# Fitting a helical minibinder to a PhnB-like domain

How can a small helical protein cover a surface that is partly oily and partly charged? The site on this target, a PhnB-like domain-containing protein from Crateriforma, mixes hydrophobic strand residues with acidic and basic neighbours. Burying hydrocarbon is generally favourable, whereas taking water from a charge carries a cost.

Target sequence: MTVTPEVSTYLFFDGNCEEALRFYQSRLDAEIVFVIRFKDNPEPDPDCPIPEGFDDKIMHATIRIGNTIVMASDGASMAEDASVGMNGFRLVYTAEDPERIRHVFDHLADGGNPEMPQVKTFWSRSYGMVTDRFGVAWMVMCVDPEQNRTQVD

Starting binder, 92 residues: SNNFDFSVLLKFLIQFIEKGNYTDRRIKIIKRLIEKLLEVLDKMPLDEEQPELKEILEELKGMTDDELREYLKENGDEFIKELKRVFKKINQ

Predicted complex (target, then binder):
């Protein structure tokens, strides 16, 4: 089987991955494709036991938001240095419908931190930034498909 | 929701069968993947149906854990070939 190289998003949570996925499912219409919990691990390592209280936590989840696969887990607790590194990124939610963009932004802002409200720019119908209640940082952008064919240099 | 979900589930099913160590936990996960694949197949457009795969998956869904384990020990390589053929067709 030949696979074209690809890049995908993997979100790490510290014990609240399931709450985050349910939030994305109910507020962003995300679909949960597959979930494996630590208690369901088919190849448990006796030298690396499940942390106390983690039986029901998410070892791996694959979800779909719009047309994008997003992976997630509670694996940050399993890798002490997983959170150390660069923090110069955001997930970008893009749609053409301004009502959809307002819905998504408002729901991510509920319990979160809207760092930049939706504003019009010369390269997008609207654009805003928000960090949700789970610490995931987003850009939420309304685009016009005709204008998006050539980006600003 | 259809082609991306189907491809993801196929990749996992192939991976769990290729390992070849069919513990109770692995068999339960394989059964869940089969059930999810059937759910997605029921929603697929007519021109993307996989009737041969669906027939096989329905038969496997009807097995006990012990029956599925023995099937995979004996037929796992042939089943993987079918899964990979379908995966390639969908991702053309």
């Amino acid at each position: 089987m030949t696979v074209t190289p690809e890049v995908s998003t993997y979100l790490f949570f510290d014990g609240n991955c399931e709450e985050a996925l349910r939030f994305y499912q109910s507020r962003l219409d995300a679909e949960i494709v597959f979930v494996i919990r630590f208690k369901d691990n088919p190849e448990p390592d006796p030298d690396c036991p499940i942390p106390e209280g983690f039986d029901d936590k998410i070892m791996h989840a694959t979800i779909r938001i719009g047309n994008t696969i997003v992976m997630a887990s509670d694996g940050a607790s399993m890798a002490e240095d997983a959170s150390v590194g660069m923090n110069g990124f955001r997930l970008v939610y893009t749609a053409e419908d301004p009502e959809r963009i307002r819905h998504v932004f408002d729901h991510l802002a509920d319990g979160g931190n809207p760092e930049m409200p939706q504003v019009k720019t010369f390269w997008s119908r609207s654009y805003g930034m928000v960090t949700d209640r789970f610490g995931v940082a987003w850009m939420v952008m309304c685009v016009d498909p005709e204008q998006n064919r050539t980006q600003v240099d | 929701s259809n082609n991306f979900d189907f491809s993801v589930l196929l990749k996992f099913l192939i991976q769990f069968i290729e390992k070849g160590n069919y513990t109770d936990r692995r068999i339960k996960i394989i059964k869940r993947l089969i059930e999810k694949l059937l759910e997605v197949l029921d929603k697929m457009p007519l021109d993307e149906e996989q009737p041969e795969l669906k027939e096989i998956l329905e038969e496997l869904k009807g097995m006990t854990d012990d029956e599925l384990r023995e099937y995979l020990k004996e037929n796992g390589d042939e089943f993987i070939k079918e899964l990979k053929r379908v995966f390639k067709k969908i991702n053309q």

Every structure here is modelled, and every binding outcome is a prediction rather than a measurement. Each design swaps a few binder residues in the baseline, the best design so far.

## Design 1: Asn11 and Leu16

Helix 1 receives asparagine in place of Lys11 and leucine in place of Phe16. The starting binder has no reliable placement on the target, so its residues have no assignable contacts. Predicted binding after these swaps is reduced. The variant's position is also uncertain, leaving the loss unexplained.

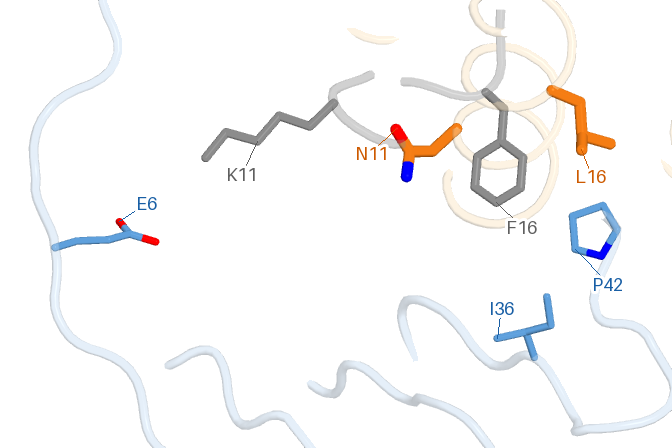
Leucine in place of Phe16 and asparagine in place of Lys11, with old side chains gray, new ones orange, and target Glu6, Ile36 and Pro42 blue. Dashes in these pictures mark polar contacts in a single prediction; the discussion ignores those that don't recur across predictions.

## Design 2: Asp4 and Arg5

This design puts aspartate in place of Phe4 and arginine in place of Asp5, early in helix 1. Modelled binding under these swaps is impaired. No dependable pose emerges, and either the loss of a ring or the altered charges could be responsible.

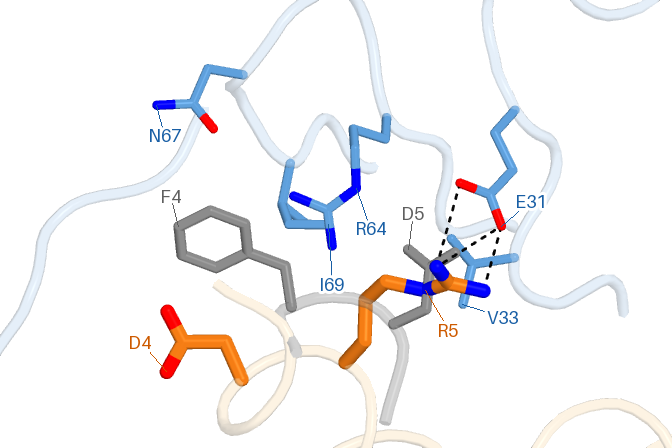
Binder Asp4 and Arg5, with target Glu31, Val33, Arg64, Asn67 and Ile69.

## Design 3: Asn8 and Met87

With asparagine in place of Val8 in helix 1 and methionine in place of Phe87 in helix 4, the binder is expected to prove inferior. Its placement stays unresolved. Asparagine is polar and a poor helix former, which may contribute.

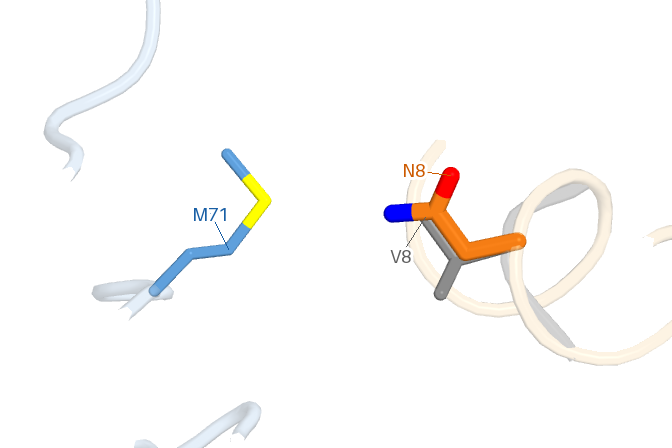
Asparagine in place of Val8 near target Met71, with the old binder overlaid on the new pose.

## Design 4: Thr5 and Asn12

Helix 1 takes threonine in place of Asp5 and asparagine in place of Phe12. Computationally, this binder compares unfavourably with the baseline. There are no trustworthy contacts to show why.

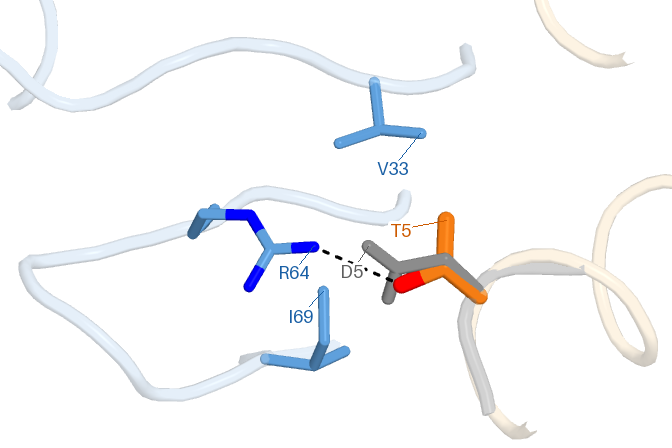
Threonine in place of Asp5 near target Val33, Arg64 and Ile69, with the old binder overlaid on the new pose.

## Design 5: Asn26 and Arg87

Asparagine in place of Arg26 removes a positive charge from helix 2, while arginine in place of Phe87 adds one to helix 4. The model expects binding to fall. The complex remains too uncertain to suggest a cause.

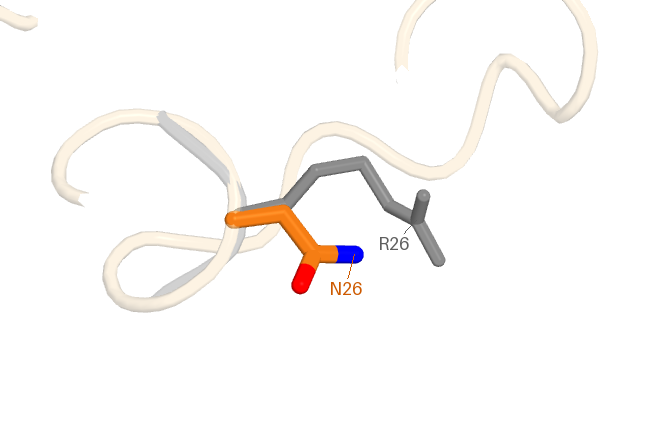
Asparagine in place of Arg26, with the old binder overlaid on the new pose and no target residue near enough to draw.

## Design 6: Ile16 and Tyr87

Isoleucine in place of Phe16 keeps a hydrophobic side chain, and tyrosine in place of Phe87 keeps a ring. The calculations indicate that the pair is roughly neutral toward complex formation. The pose is still undefined, and neither swap is kept.

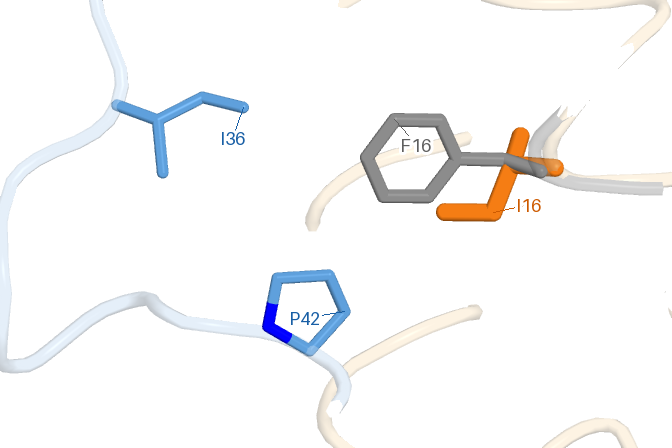
Isoleucine in place of Phe16, with target Ile36 and Pro42.

## Design 7: Ala4, Asn5 and Gln87

Here the binder has alanine in place of Phe4, asparagine in place of Asp5 and glutamine in place of Phe87. Binding after these swaps is predicted to weaken. Removing two rings may cost hydrophobic packing, though no reliable pose confirms this.

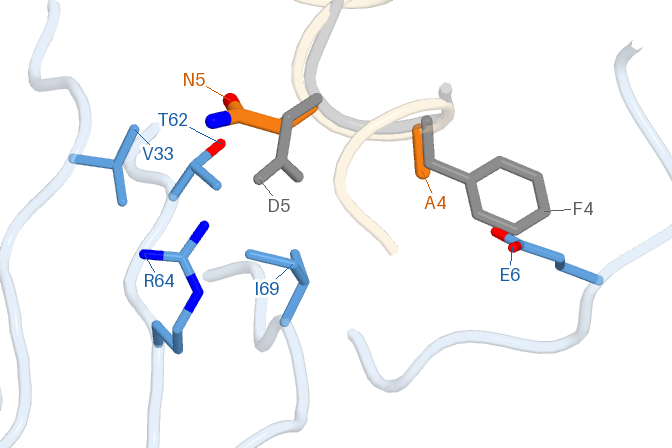
Binder Ala4 and Asn5 near target Val33, Thr62, Arg64 and Ile69, with the old binder overlaid on the new pose.

## Design 8: Gln5 and Tyr9

Helix 1 now carries glutamine in place of Asp5 and the bulkier tyrosine in place of Leu9. Computed binding under this pair is impaired. With the binder still unplaced, the reason stays open.

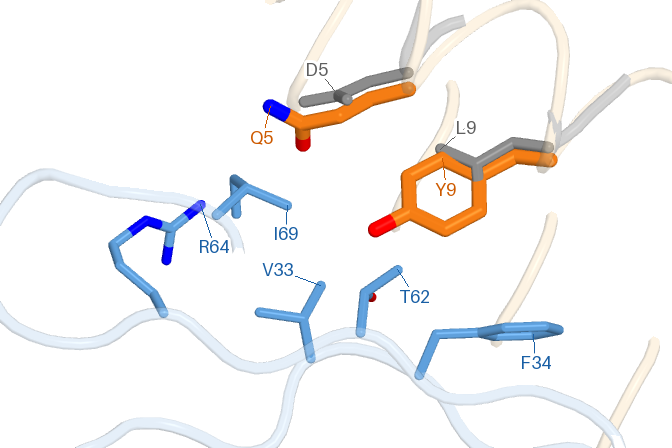
Binder Gln5 and Tyr9 near target Val33, Phe34 and Arg64, with the old binder overlaid on the new pose.

## Design 9: Lys5, Tyr12 and Ile19

The swaps are lysine in place of Asp5, tyrosine in place of Phe12 and isoleucine in place of Lys19. With these installed, the design is predicted to be a poorer binder, again without a settled pose. All five designs replacing Asp5 fare worse, but none changes it alone.

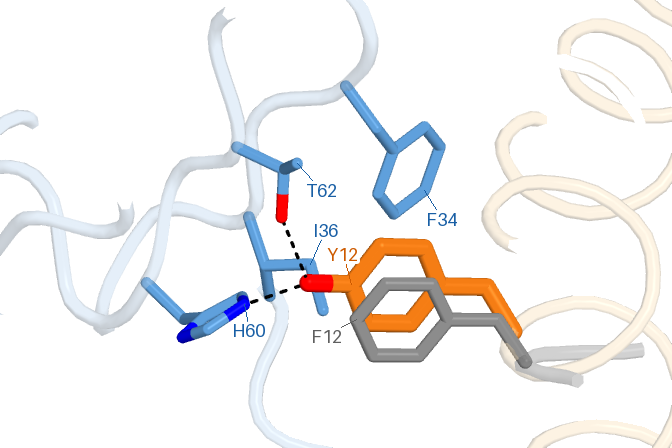
Tyrosine in place of Phe12, with target Phe34, Ile36, His60 and Thr62.

## Design 10: Leu12 and Lys25

The starting binder, still the baseline, receives leucine in place of Phe12 in helix 1 and lysine in place of Arg25 in helix 2. Computationally, it now binds more favourably, and this design becomes the baseline.

A credible pose appears. Leu12 rests on target Phe34, while Lys25 hydrogen-bonds to the backbone of target Lys39 and lies against target Pro42. Leucine may fit beside the target's ring more easily than phenylalanine, and lysine may anchor helix 2, but their contributions cannot be separated.

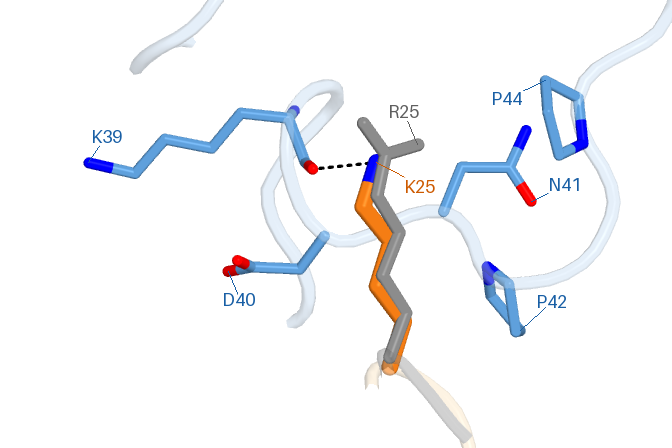
Lysine in place of Arg25, with target Lys39, Asp40, Asn41 and Pro42.

## Design 11: Ile4 and Thr88

Next come isoleucine in place of Phe4, which lies against target Arg64 and Asn67, and threonine in place of Lys88, a helix 4 residue with no consistent contact. The model expects binding to rise sharply, and both swaps join the baseline.

Ile4 keeps both partners and adds target Ile69, whereas Thr88 only grazes target Met1. A branched aliphatic side chain plausibly fits this patch better than a flat ring, although it is not tested alone. The gain comes even as binder Asp5 approaches the similarly charged target Glu31.

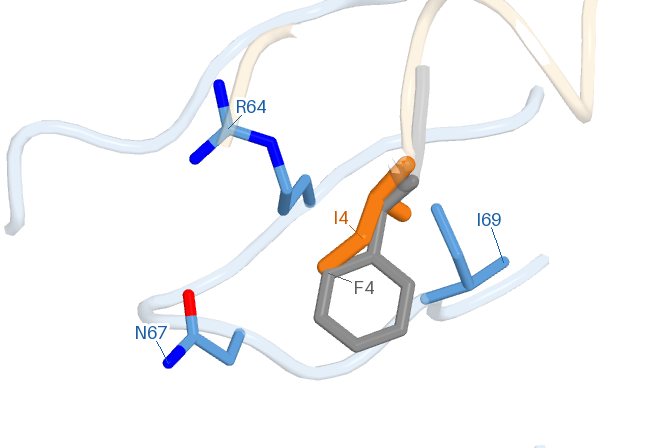
Isoleucine in place of Phe4, with target Arg64, Asn67 and Ile69.

## Design 12: Gln9, Glu19 and Ser88

This design has glutamine in place of Leu9, glutamate in place of Lys19 and serine in place of Thr88. In the baseline, Leu9 covers target Val33 and Phe34, Lys19 forms a salt bridge with target Glu43, and Thr88 brushes target Met1. The calculations indicate that these swaps strongly disfavour complex formation, so they are dropped.

The defined pose is lost. Glutamine probably suits the oily strand poorly, and glutamate may turn attraction to target Glu43 into repulsion.

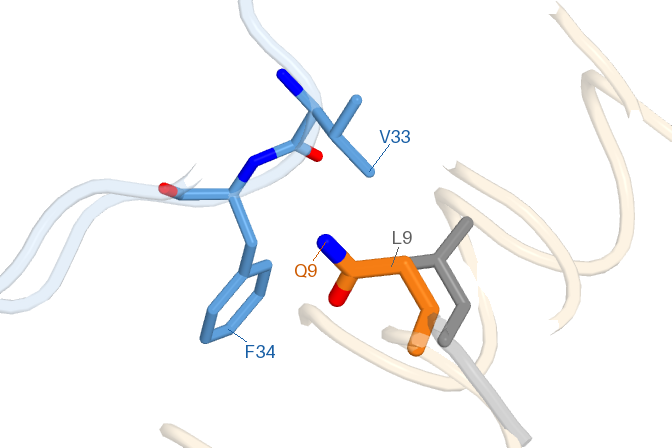
Glutamine in place of Leu9, overlaid on the earlier pose beside target Val33 and Phe34.

## Design 13: Lys29 and Thr33

Helix 2 takes lysine in place of Ile29 and threonine in place of Leu33. Both old residues press against target Phe34, and Ile29 also meets target Pro42. Predicted binding after these swaps is greatly reduced, and the baseline stands.

The binder can no longer be placed reliably. A charge and a small polar side chain likely break up the hydrophobic cover around target Phe34.

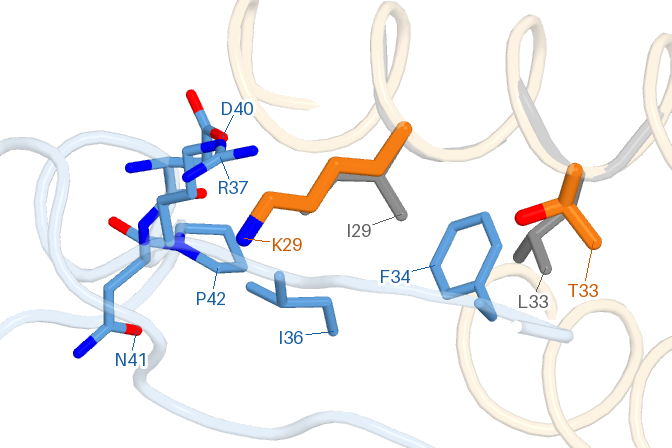
Binder Lys29 and Thr33, overlaid on the earlier pose beside target Phe34, Ile36 and Pro42.

## Design 14: Glu4, Ile8 and Val9

Helix 1 receives glutamate in place of Ile4, isoleucine in place of Val8 and valine in place of Leu9. Beforehand, Ile4 contacts target Arg64, Asn67 and Ile69; Val8 meets target Thr62 and Ile69; and Leu9 covers target Val33 and Phe34. Modelled binding under these swaps is severely impaired, and none is kept.

Glu4 only skims target Arg64 and Asn67, Ile8 retains just target Ile69, and Val9 scarcely reaches target Val33. Binder Asp5 and Lys36 also lose their packing against target Val33 and Phe34, respectively. This surface seems to need hydrophobic side chains of suitable length, and a nearby arginine does not guarantee glutamate a salt bridge.

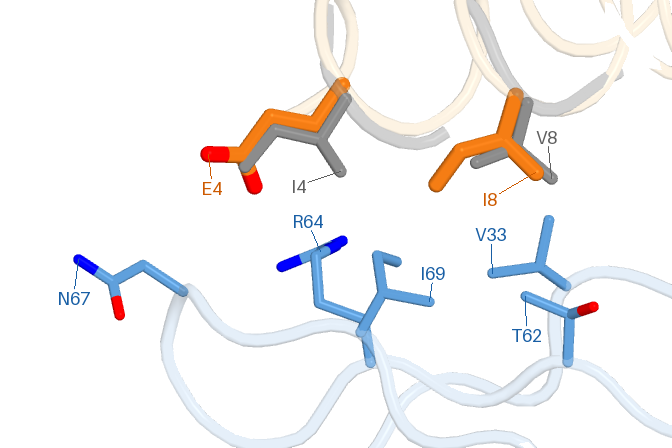
Binder Glu4 and Ile8, with target Val33, Thr62, Arg64, Asn67 and Ile69.

## Design 15: Thr4, Asn25 and Gln26

The swaps are threonine in place of Ile4, asparagine in place of Lys25 and glutamine in place of Arg26. Ile4 sits on target Arg64, Asn67 and Ile69. Lys25 bonds to the backbone of target Lys39, Arg26 forms a salt bridge with target Glu43, and both touch target Pro42. With these swaps installed, the binder is expected to be weaker, so the baseline stays.

Thr4 loses target Asn67, and Gln26 keeps only target Pro42. Asn25 shifts to target Asp40 and a backbone hydrogen bond with target Asn41. Elsewhere, binder Thr23 bonds to the backbone of target Pro42, binder Ile29 reaches target Ile36, and binder Asp5 no longer crowds target Glu31. These gains apparently fail to offset the losses, but the contacts single out no one swap.

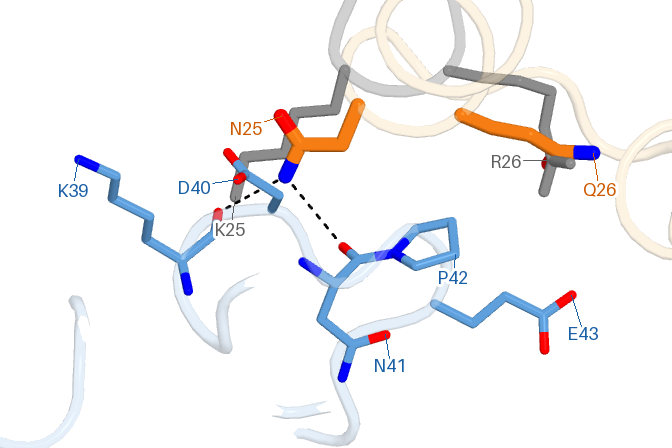
Binder Asn25 and Gln26, with target Lys39, Asp40, Asn41, Pro42 and Glu43.

## Design 16: Asn23, Ala26 and Ile84

This design puts asparagine in place of Thr23, alanine in place of Arg26 and isoleucine in place of Lys84. Thr23, in a loop, grazes target Pro42; Arg26 leans on that proline and pairs with target Glu43; and Lys84, in helix 4, has no lasting contact. Computationally, the variant binds more favourably than the baseline and replaces it.

Asn23 hydrogen-bonds to the backbone of target Pro42, Ala26 still packs against that residue, and Ile84 brushes target Met1. Binder Lys25 adds contact with target Asp40. A closer fit around the proline may outweigh the lost salt bridge, since exposed ion pairs often contribute little.

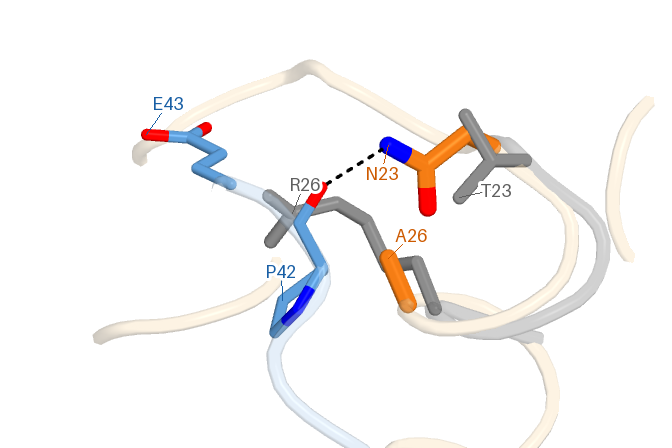
Binder Asn23 and Ala26, with target Pro42 and Glu43.

## The resulting binder

Design 16 is the best overall, with predicted binding far above the start. It carries Leu12 and Lys25 from design 10, Ile4 and Thr88 from design 11, and its own Asn23, Ala26 and Ile84.

Final sequence: SNNIDFSVLLKLLIQFIEKGNYNDKAIKIIKRLIEKLLEVLDKMPLDEEQPELKEILEELKGMTDDELREYLKENGDEFIKELIRVFTKINQ

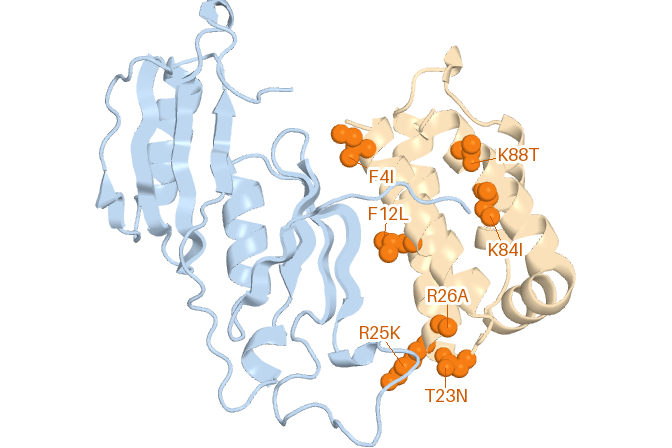
The final complex, with the target pale blue, the binder pale orange and side chains that differ from the start as orange spheres.

## What this target wants

The predictions favour aliphatic side chains over the target's strands: binder Ile4 and Val8 against target Ile69, and binder Leu9, Leu12, Ile29 and Leu33 around target Phe34. In the final model, binder Phe16 extends this cover to target Ile36 and Pro42.

Around that core, they favour polar side chains that reach the target's backbone, with binder Asn23, Lys25 and Arg32 bonding to target Pro42, Lys39 and Val35, respectively. Binder Asp5, Lys11 and Lys19 form modelled salt bridges with target Arg64, Glu6 and Glu43, while alanine suffices at binder position 26 in the final setting.

The predictions disfavour designs with polar or charged residues at binder positions 4, 8, 9, 12, 29 or 33, a shorter side chain at 9, or an acid at 19. Because the swaps always come in groups, these preferences are firmer for each patch than for any single position.